The target is a DUF7352 domain-containing protein.

Target sequence: MKKIFKYPFESNEIIYLPVGAKILSIKLQRGKPVIYAIVNTLVKGIEPYEFIAVCTGEDADKIEDYKFIGTLMFGNNQTYVEHIFYRKVDVVI

Starting nanobody, numbered sequentially along the chain: QVQLVESGGGSVQAGGSLRLSCAASGSIFEIEARGWYRQAPGKQRELVAAIASDGSTYYADFVKGRFTISRDNAKNTVYLQMNSLKPEDTAVYYCKALTLLDEERGETDFYWGQGTQVTVSS

Backbone model:
Amino acid sequence: MKKIFKYPFESNEIIYLPVGAKILSIKLQRGKPVIYAIVNTLVKGIEPYEFIAVCTGEDADKIEDYKFIGTLMFGNNQTYVEHIFYRKVDVVI
Amino acid sequence: QVQLVESGGGSVQAGGSLRLSCAASGSIFEIEARGWYRQAPGKQRELVAAIASDGSTYYADFVKGRFTISRDNAKNTVYLQMNSLKPEDTAVYYCKALTLLDEERGETDFYWGQGTQVTVSS
């Protein structure tokens, strides 16, 4: 059965998601970044996803092989802005 | 709340071995996965290895077969066997757990241990 789950995350970090997760969106919730993903609740395996942040005006060379997911605007005046990119990390067994 | 306690760190000569342990306690929440991260001074924290609740595993490329992650469900403990240690493996090693807080609401969280120092001298 597929459901939409919420995952807190930290920028510039690899997190675990269920195998086959489909990442939908990001938001700030009470100042914390969260992602929403479609997951199969019957799947117990994990795969790593790397999330990275690139600020407006920052060098964007490092995200060449990443997918854009969204922009987070921090603070009351939304003056600190991060653009979030991700990729599935290759599995080595 | 999940509490994670790492142990097994220490100092070892290059080529030596250490076994790290991550014991989980204090939670009614399901732990979906646990992993080991490391952070050397001045560097970003990086994923080393992880194990899911079904026993499937992940290893970072730099491990190159030197480390093995395993789990003892009866003790609610995850291990990292580190062999053929190199000076570049020197770091604080952290355990991280992904937990399912509320399946009906689709809510998860993660918890960090306090870390254990591994020092590999040449």
């Amino acid at each position: 059965m597929k459901k939409i789950f919420k995952y807190p995350f930290e920028s510039n970090e690899i997190i675990y998601l269920p195998v086959g997760a489909k990442i939908l969106s990001i938001k700030l919730q009470r100042g914390k970044p969260v992602i929403y993903a479609i997951v199969n609740t019957l799947v117990k395996g994990i795969e790593p996803y790397e999330f990275i942040a690139v600020c407006t005006g920052e060098d964007a060379d490092k995200i060449e092989d990443y997918k854009f997911i969204g922009t987070l605007m921090f603070g009351n005046n939304q003056t600190y802005v991060e653009h979030i990119f991700y990729r599935k990390v290759d599995v080595v067994i | 709340q999940v509490q994670l306690v790492e142990s097994g760190g220490g100092s070892v000569q290059a080529g030596g071995s250490l076994r790290l342990s991550c014991a989980a306690s204090g939670s009614i929440f399901e732990i979906e996965a646990r992993g080991w991260y490391r952070q050397a001074p001045g560097k970003q924290r990086e994923l080393v290895a992880a194990i899911a609740s079904d026993g499937s595993t992940y290893y970072a490329d730099f491990v190159k077969g030197r480390f093995t992650i395993s789990r003892d469900n009866a003790k609610n403990t995850v291990y990292l066997q580190m062999n053929s240690l190199k000076p570049e493996d020197t770091a604080v090693y952290y355990c991280k757990a992904l937990t399912l807080l509320d399946e009906e609401r689709g809510e998860t969280d993660f918890y960090w241990g306090q870390g254990t120092q591994v020092t590999v001298s040449s």

All structures and effects described here are computed predictions, not measurements, and real binding may differ.

What consequence does E32I/T99L/R105L have for the nanobody's binding? Essentially none is predicted, so the starting design remains the current lead. Binder E32 trades its salt bridge with target K44 for an isoleucine that only grazes target I46, while positions 99 and 105 make no lasting contact before or after. New contacts elsewhere, including a hydrogen bond from binder Y37 to target Y16, may offset the loss.

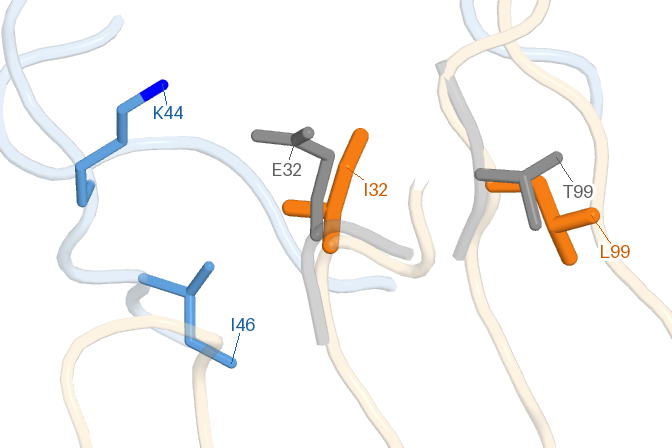
E32I and T99L, with old side chains in gray, new ones in orange, and target K44 and I46 in blue. Each close-up shows one of several predicted models, with close polar atoms joined by dashes; the text counts only contacts that most of the models share.

Is A52G/E107Q/T108V likely to make the binder stickier? No, it is predicted to be much less sticky, with no reliable placement on the target. Binder A52 normally rests against target G45 and I46, and binder T108 hydrogen-bonds to the backbone of target K6. Removing the alanine's methyl or the threonine's hydroxyl could each contribute.

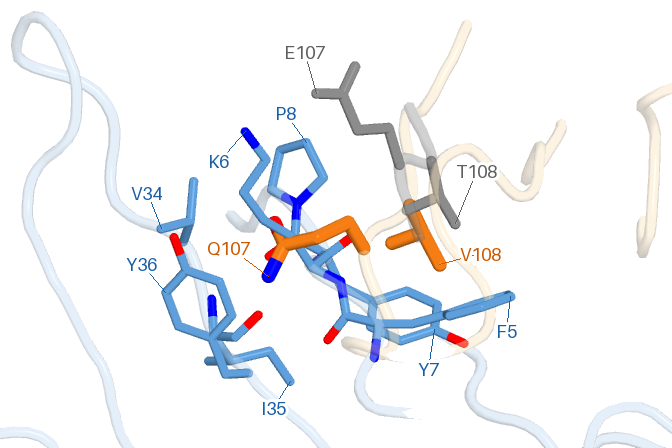
T108V and E107Q overlaid on the earlier pose, near target F5, K6, Y7 and P8.

Does S53D/L100I/E103Y give better affinity than the current lead has? No, predicted affinity is far poorer, and the mutant's position is uncertain. Of these binder residues, only L100 starts with a firm contact, against target F5. Isoleucine branches closer to the backbone and may fit that ring less well.

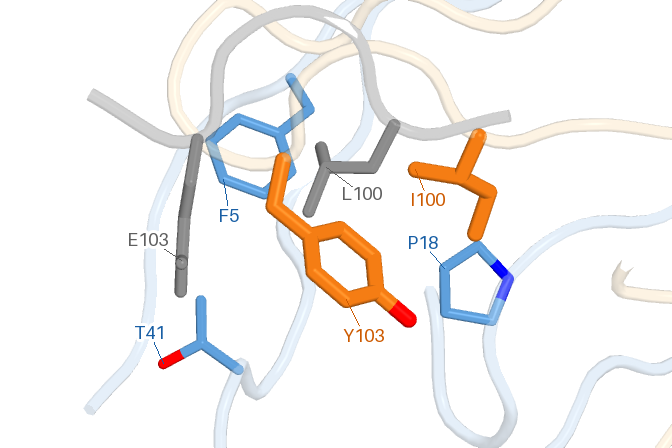
E103Y and L100I with target F5, P18 and T41.

What does E30Q/Y58F/G106Q do to binding? Predicted binding becomes much weaker, and no convincing complex emerges. In the current lead, Y58 lies against target P48 and V91, and G106 pairs backbone to backbone with target K6. That pairing may depend on glycine's flexibility, though this mutant cannot single it out.

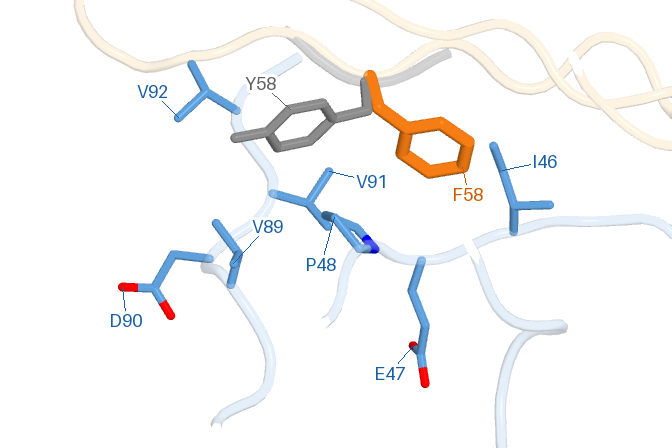
Y58F overlaid on the earlier pose, near target I46, P48, V89 and V91.

Is L98R/E103H likely to make the binder stickier? Yes, it is predicted to be stickier, and this mutant becomes the current lead. Binder L98 lies against target Y7 and Y16; arginine keeps the Y7 contact and exchanges the other for a hydrogen bond to the backbone of target P8. Binder H103 settles against target T41, and binder D109 gains a salt bridge with target K32. Either mutation could be responsible.

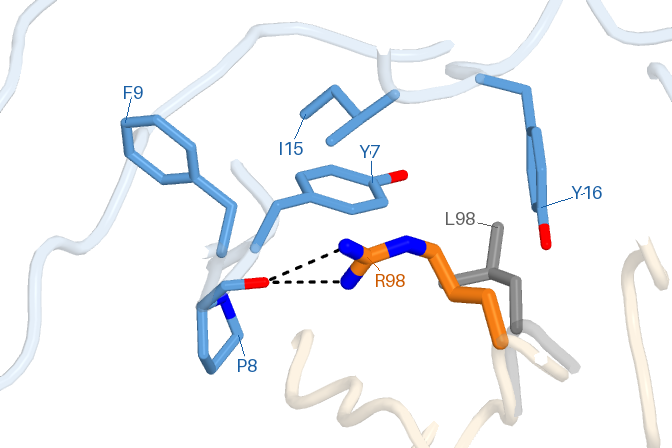
L98R with target Y7, P8, F9 and Y16.

Does I51P/L100Y improve on the current lead's affinity? No, computed affinity is far poorer, with no dependable binding orientation. Proline may distort the binder strand at I51, which only brushes target I46. Tyrosine may also be too bulky where binder L100 meets target F5.

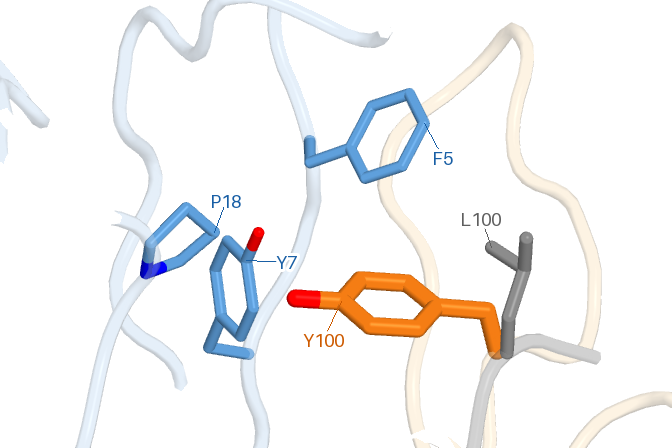
L100Y overlaid on the earlier pose, near target F5, Y7 and P18.

How does A52E/S53Q affect binding? Binding is expected to become much weaker, and the mutant cannot be placed with confidence. Binder A52 fits closely against target G45 and I46, where a long, charged glutamate plausibly lacks room. Binder S53 has only a glancing contact with target K44 to lose.

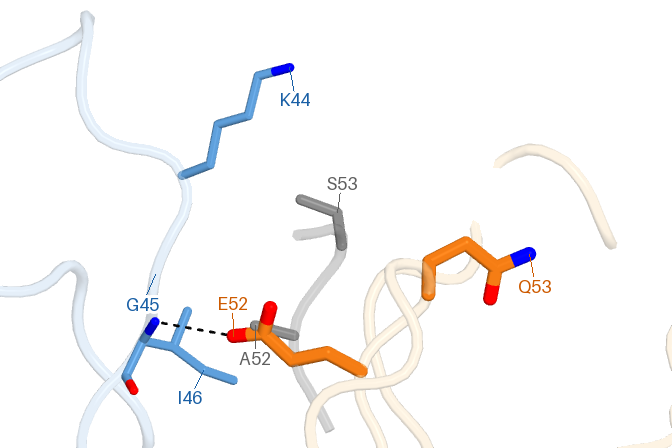
A52E and S53Q with target K44, G45 and I46.

Is R34I/K96I/R98I likely to make the binder stickier? No, it is predicted to be far less sticky and finds no well-defined pose. Isoleucine can reproduce neither the salt bridge from binder K96 to target E13 nor the hydrogen bond from binder R98 to target P8. Stripping three positive charges at once may also matter.

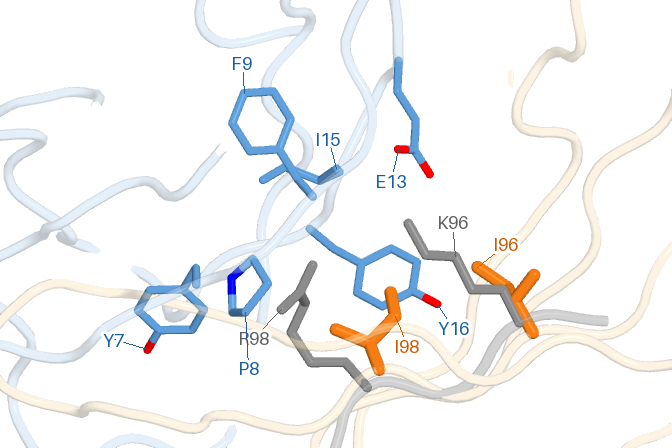
R98I and K96I overlaid on the earlier pose, near target Y7, P8, E13 and Y16.

Does T57V/G106L/D109G give better affinity than the current lead has? No, predicted affinity is far poorer, and the complex is poorly defined. The mutations remove the binder carboxylate that pairs with target K32 and replace the glycine bonded to target K6. Either could unsettle CDR3, the nanobody's third binding loop.

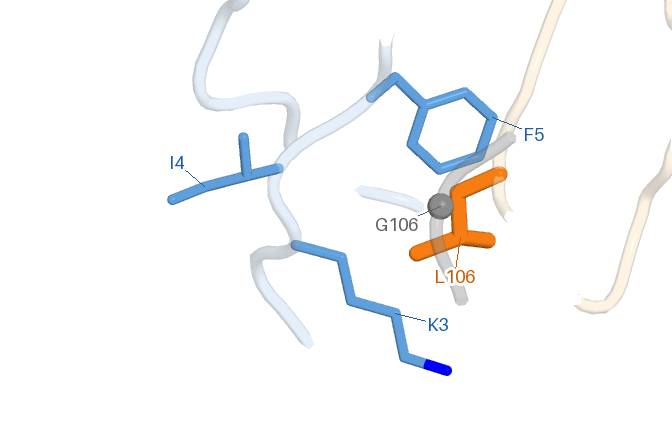
G106L with target K3, I4 and F5.

What consequence does Y58L/H103E have for binding? Predicted binding becomes stronger, and both mutations carry forward. Binder Y58 touches target P48 and V89, whereas leucine nestles among target I46, E47, P48 and V91, suggesting a better fit to this largely nonpolar patch. Neighboring binder Y59 gains a backbone hydrogen bond with target V92. Position 103 returns to its original glutamate, loosening its contact with target T41.

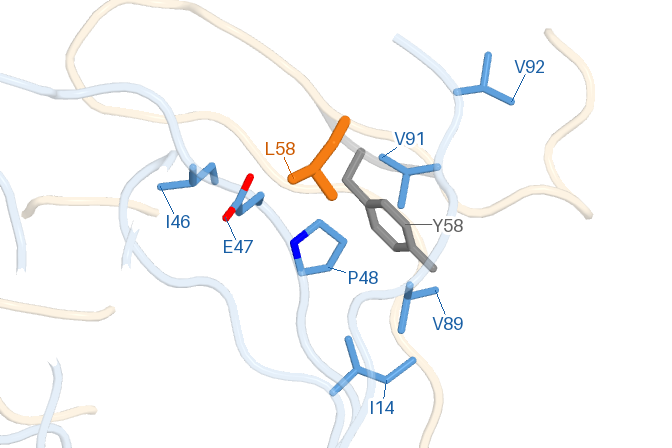
Y58L with target I46, E47, P48, V89 and V91.

Is Y59M/G106N likely to make the binder stickier? No, it is expected to be much less sticky. Both binder positions keep their backbone hydrogen bonds, but methionine loses tyrosine's packing against target V92. Binder A33 and A52 also lose contact with target I46 and G45, respectively, so intact backbone pairing does not ensure a snug fit elsewhere.

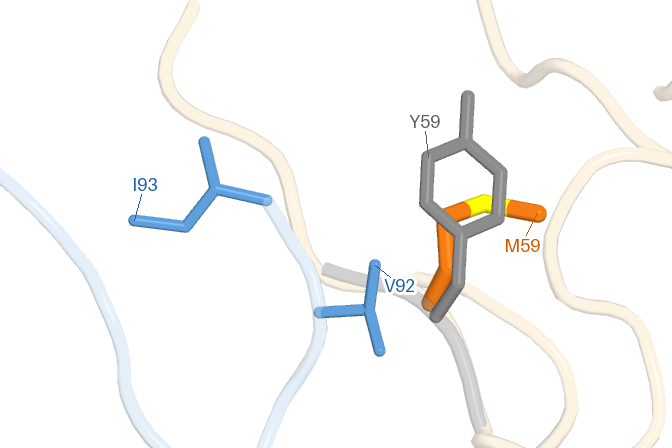
Y59M with target V92 and I93.

Does T57V/G106K improve on the current lead's affinity? No, modelled affinity is far poorer. Binder position 57 skims target I93 either way, while K106 keeps the backbone bond to target K6 and adds contacts with target K3 and F5. Binder A33 and A52 again lose packing, which may outweigh those additions.

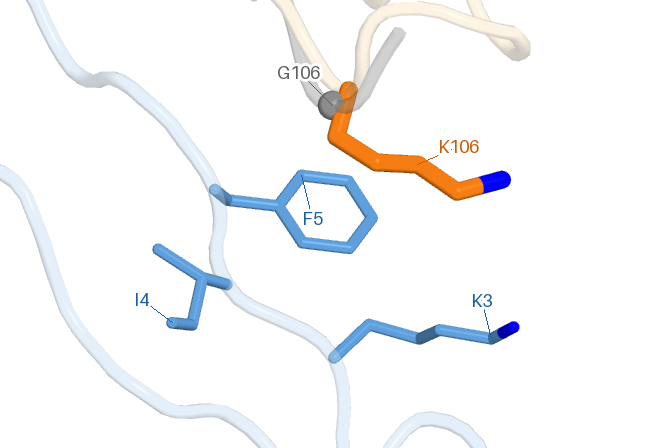
G106K with target K3, I4 and F5.

What does D54W/E104R do to binding? Predicted binding becomes weaker. Like binder D54, tryptophan lies against target K44, but it loses the hydrogen bond to the backbone of target G45, and binder A52 slips off that glycine too. The large ring may suit this loop poorly. Binder position 104 stays at the fringe, near target K3.

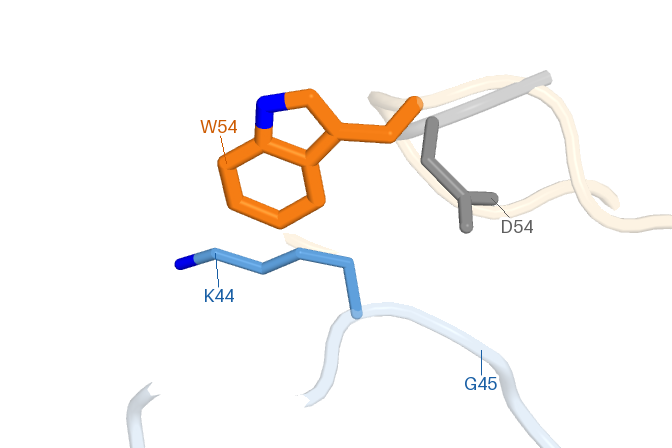
D54W with target K44 and G45.

Is R34F/G106S likely to make the binder stickier? No, it is predicted to be less sticky, and it shifts on the target. Binder S106 touches target F5 instead of pairing with target K6. Position 34 loses its faint contact with target Y16, as binder G35 loses its hydrogen bond and Y37 its packing to that tyrosine.

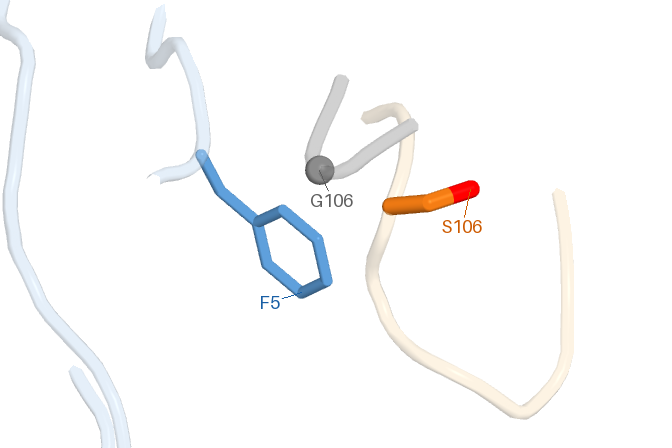
G106S beside target F5, with the old binder overlaid on the new pose.

Does R34M/L58Y give better affinity than the current lead has? No, predicted affinity is poorer. The restored tyrosine meets target I14 and V89 instead of leucine's patch, the binder shifts, and its hydrogen bonds from G35 to target Y16 and from Y37 to target I14 disappear. Both shifted mutants replace binder R34, hinting that it supports the pose despite hardly touching the target.

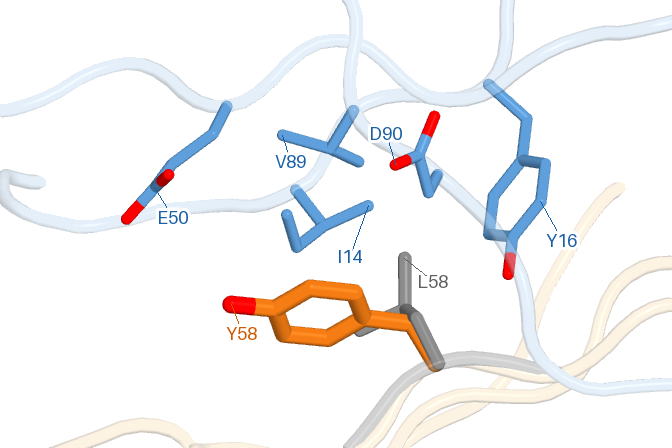
L58Y near target I14, Y16 and V89, with the old binder overlaid on the new pose.

How does R98L/T99L/F110R affect binding? Predicted binding becomes stronger, making this mutant the current lead. Binder R110 keeps phenylalanine's contacts with target P8 and F9, leaves target E10 and adds a salt bridge with target E13. The restored binder L98 gives up the P8 hydrogen bond to touch both target Y7 and Y16, while position 99 still makes no steady contact. Charge and nonpolar surface may be better placed this way, though no mutation is tested alone.

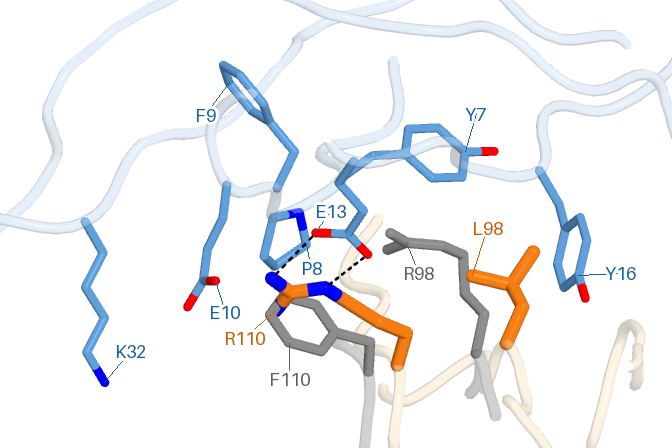
F110R and R98L with target Y7, P8, F9, E13 and Y16.

Is G35S/D109G likely to make the binder stickier? No, it is predicted to be far less sticky. Binder G35 bonds to target Y16 through its backbone; serine both hydrogen-bonds to and presses against that tyrosine, yet binder A33, L47 and A52 all lose contacts. Serine may wedge the surfaces apart, or glycine at 109, which like aspartate only grazes target P8, may loosen CDR3.

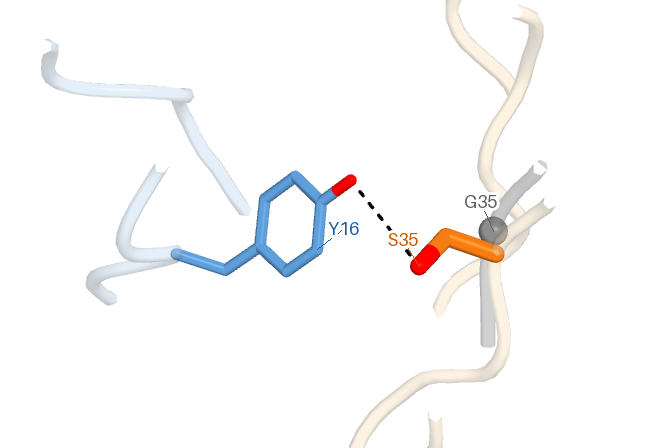
G35S with target Y16.

The best design overall carries Y58L/T99L/F110R and is predicted to bind far better than the starting nanobody.

Its sequence: QVQLVESGGGSVQAGGSLRLSCAASGSIFEIEARGWYRQAPGKQRELVAAIASDGSTLYADFVKGRFTISRDNAKNTVYLQMNSLKPEDTAVYYCKALLLLDEERGETDRYWGQGTQVTVSS

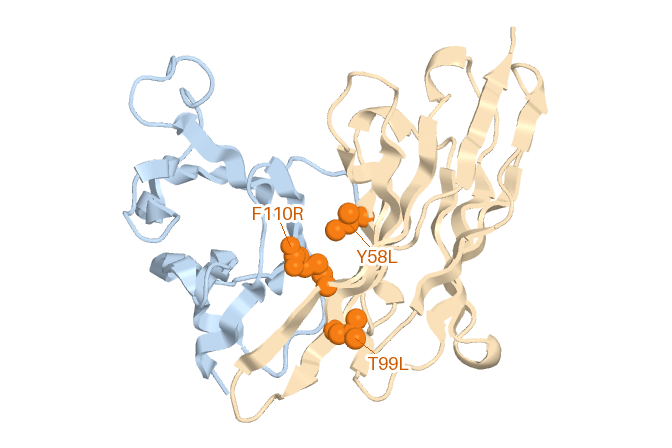
The final complex, with the target in pale blue, the binder in pale orange and the Y58L/T99L/F110R side chains as orange spheres.

The predictions favor a binder that closely surrounds target Y16 and the nearby G45 and I46. That means small residues at binder A33, G35, A50 and A52, with Y37 supplying both a ring and a hydroxyl. Leucine suits the nonpolar patches: binder L47 on target I14 and P48, L58 on target I46 and V91, L98 on target Y7 and Y16, and L100 on target F5. Long, positive side chains at binder 96 and 110 complement target E13, and binder E32 pairs with target K44, though that bridge appears dispensable. Backbone hydrogen bonds join binder G106 and T108 to target K6, and binder Y59 to target V92.

The predictions disfavor replacing binder G106, R34, A52 or L100: every such mutant fares worse, although each also carries other mutations. They also suggest avoiding extra bulk at binder 35 and 54, and any local contact gained at the cost of the close fit against target G45 and I46.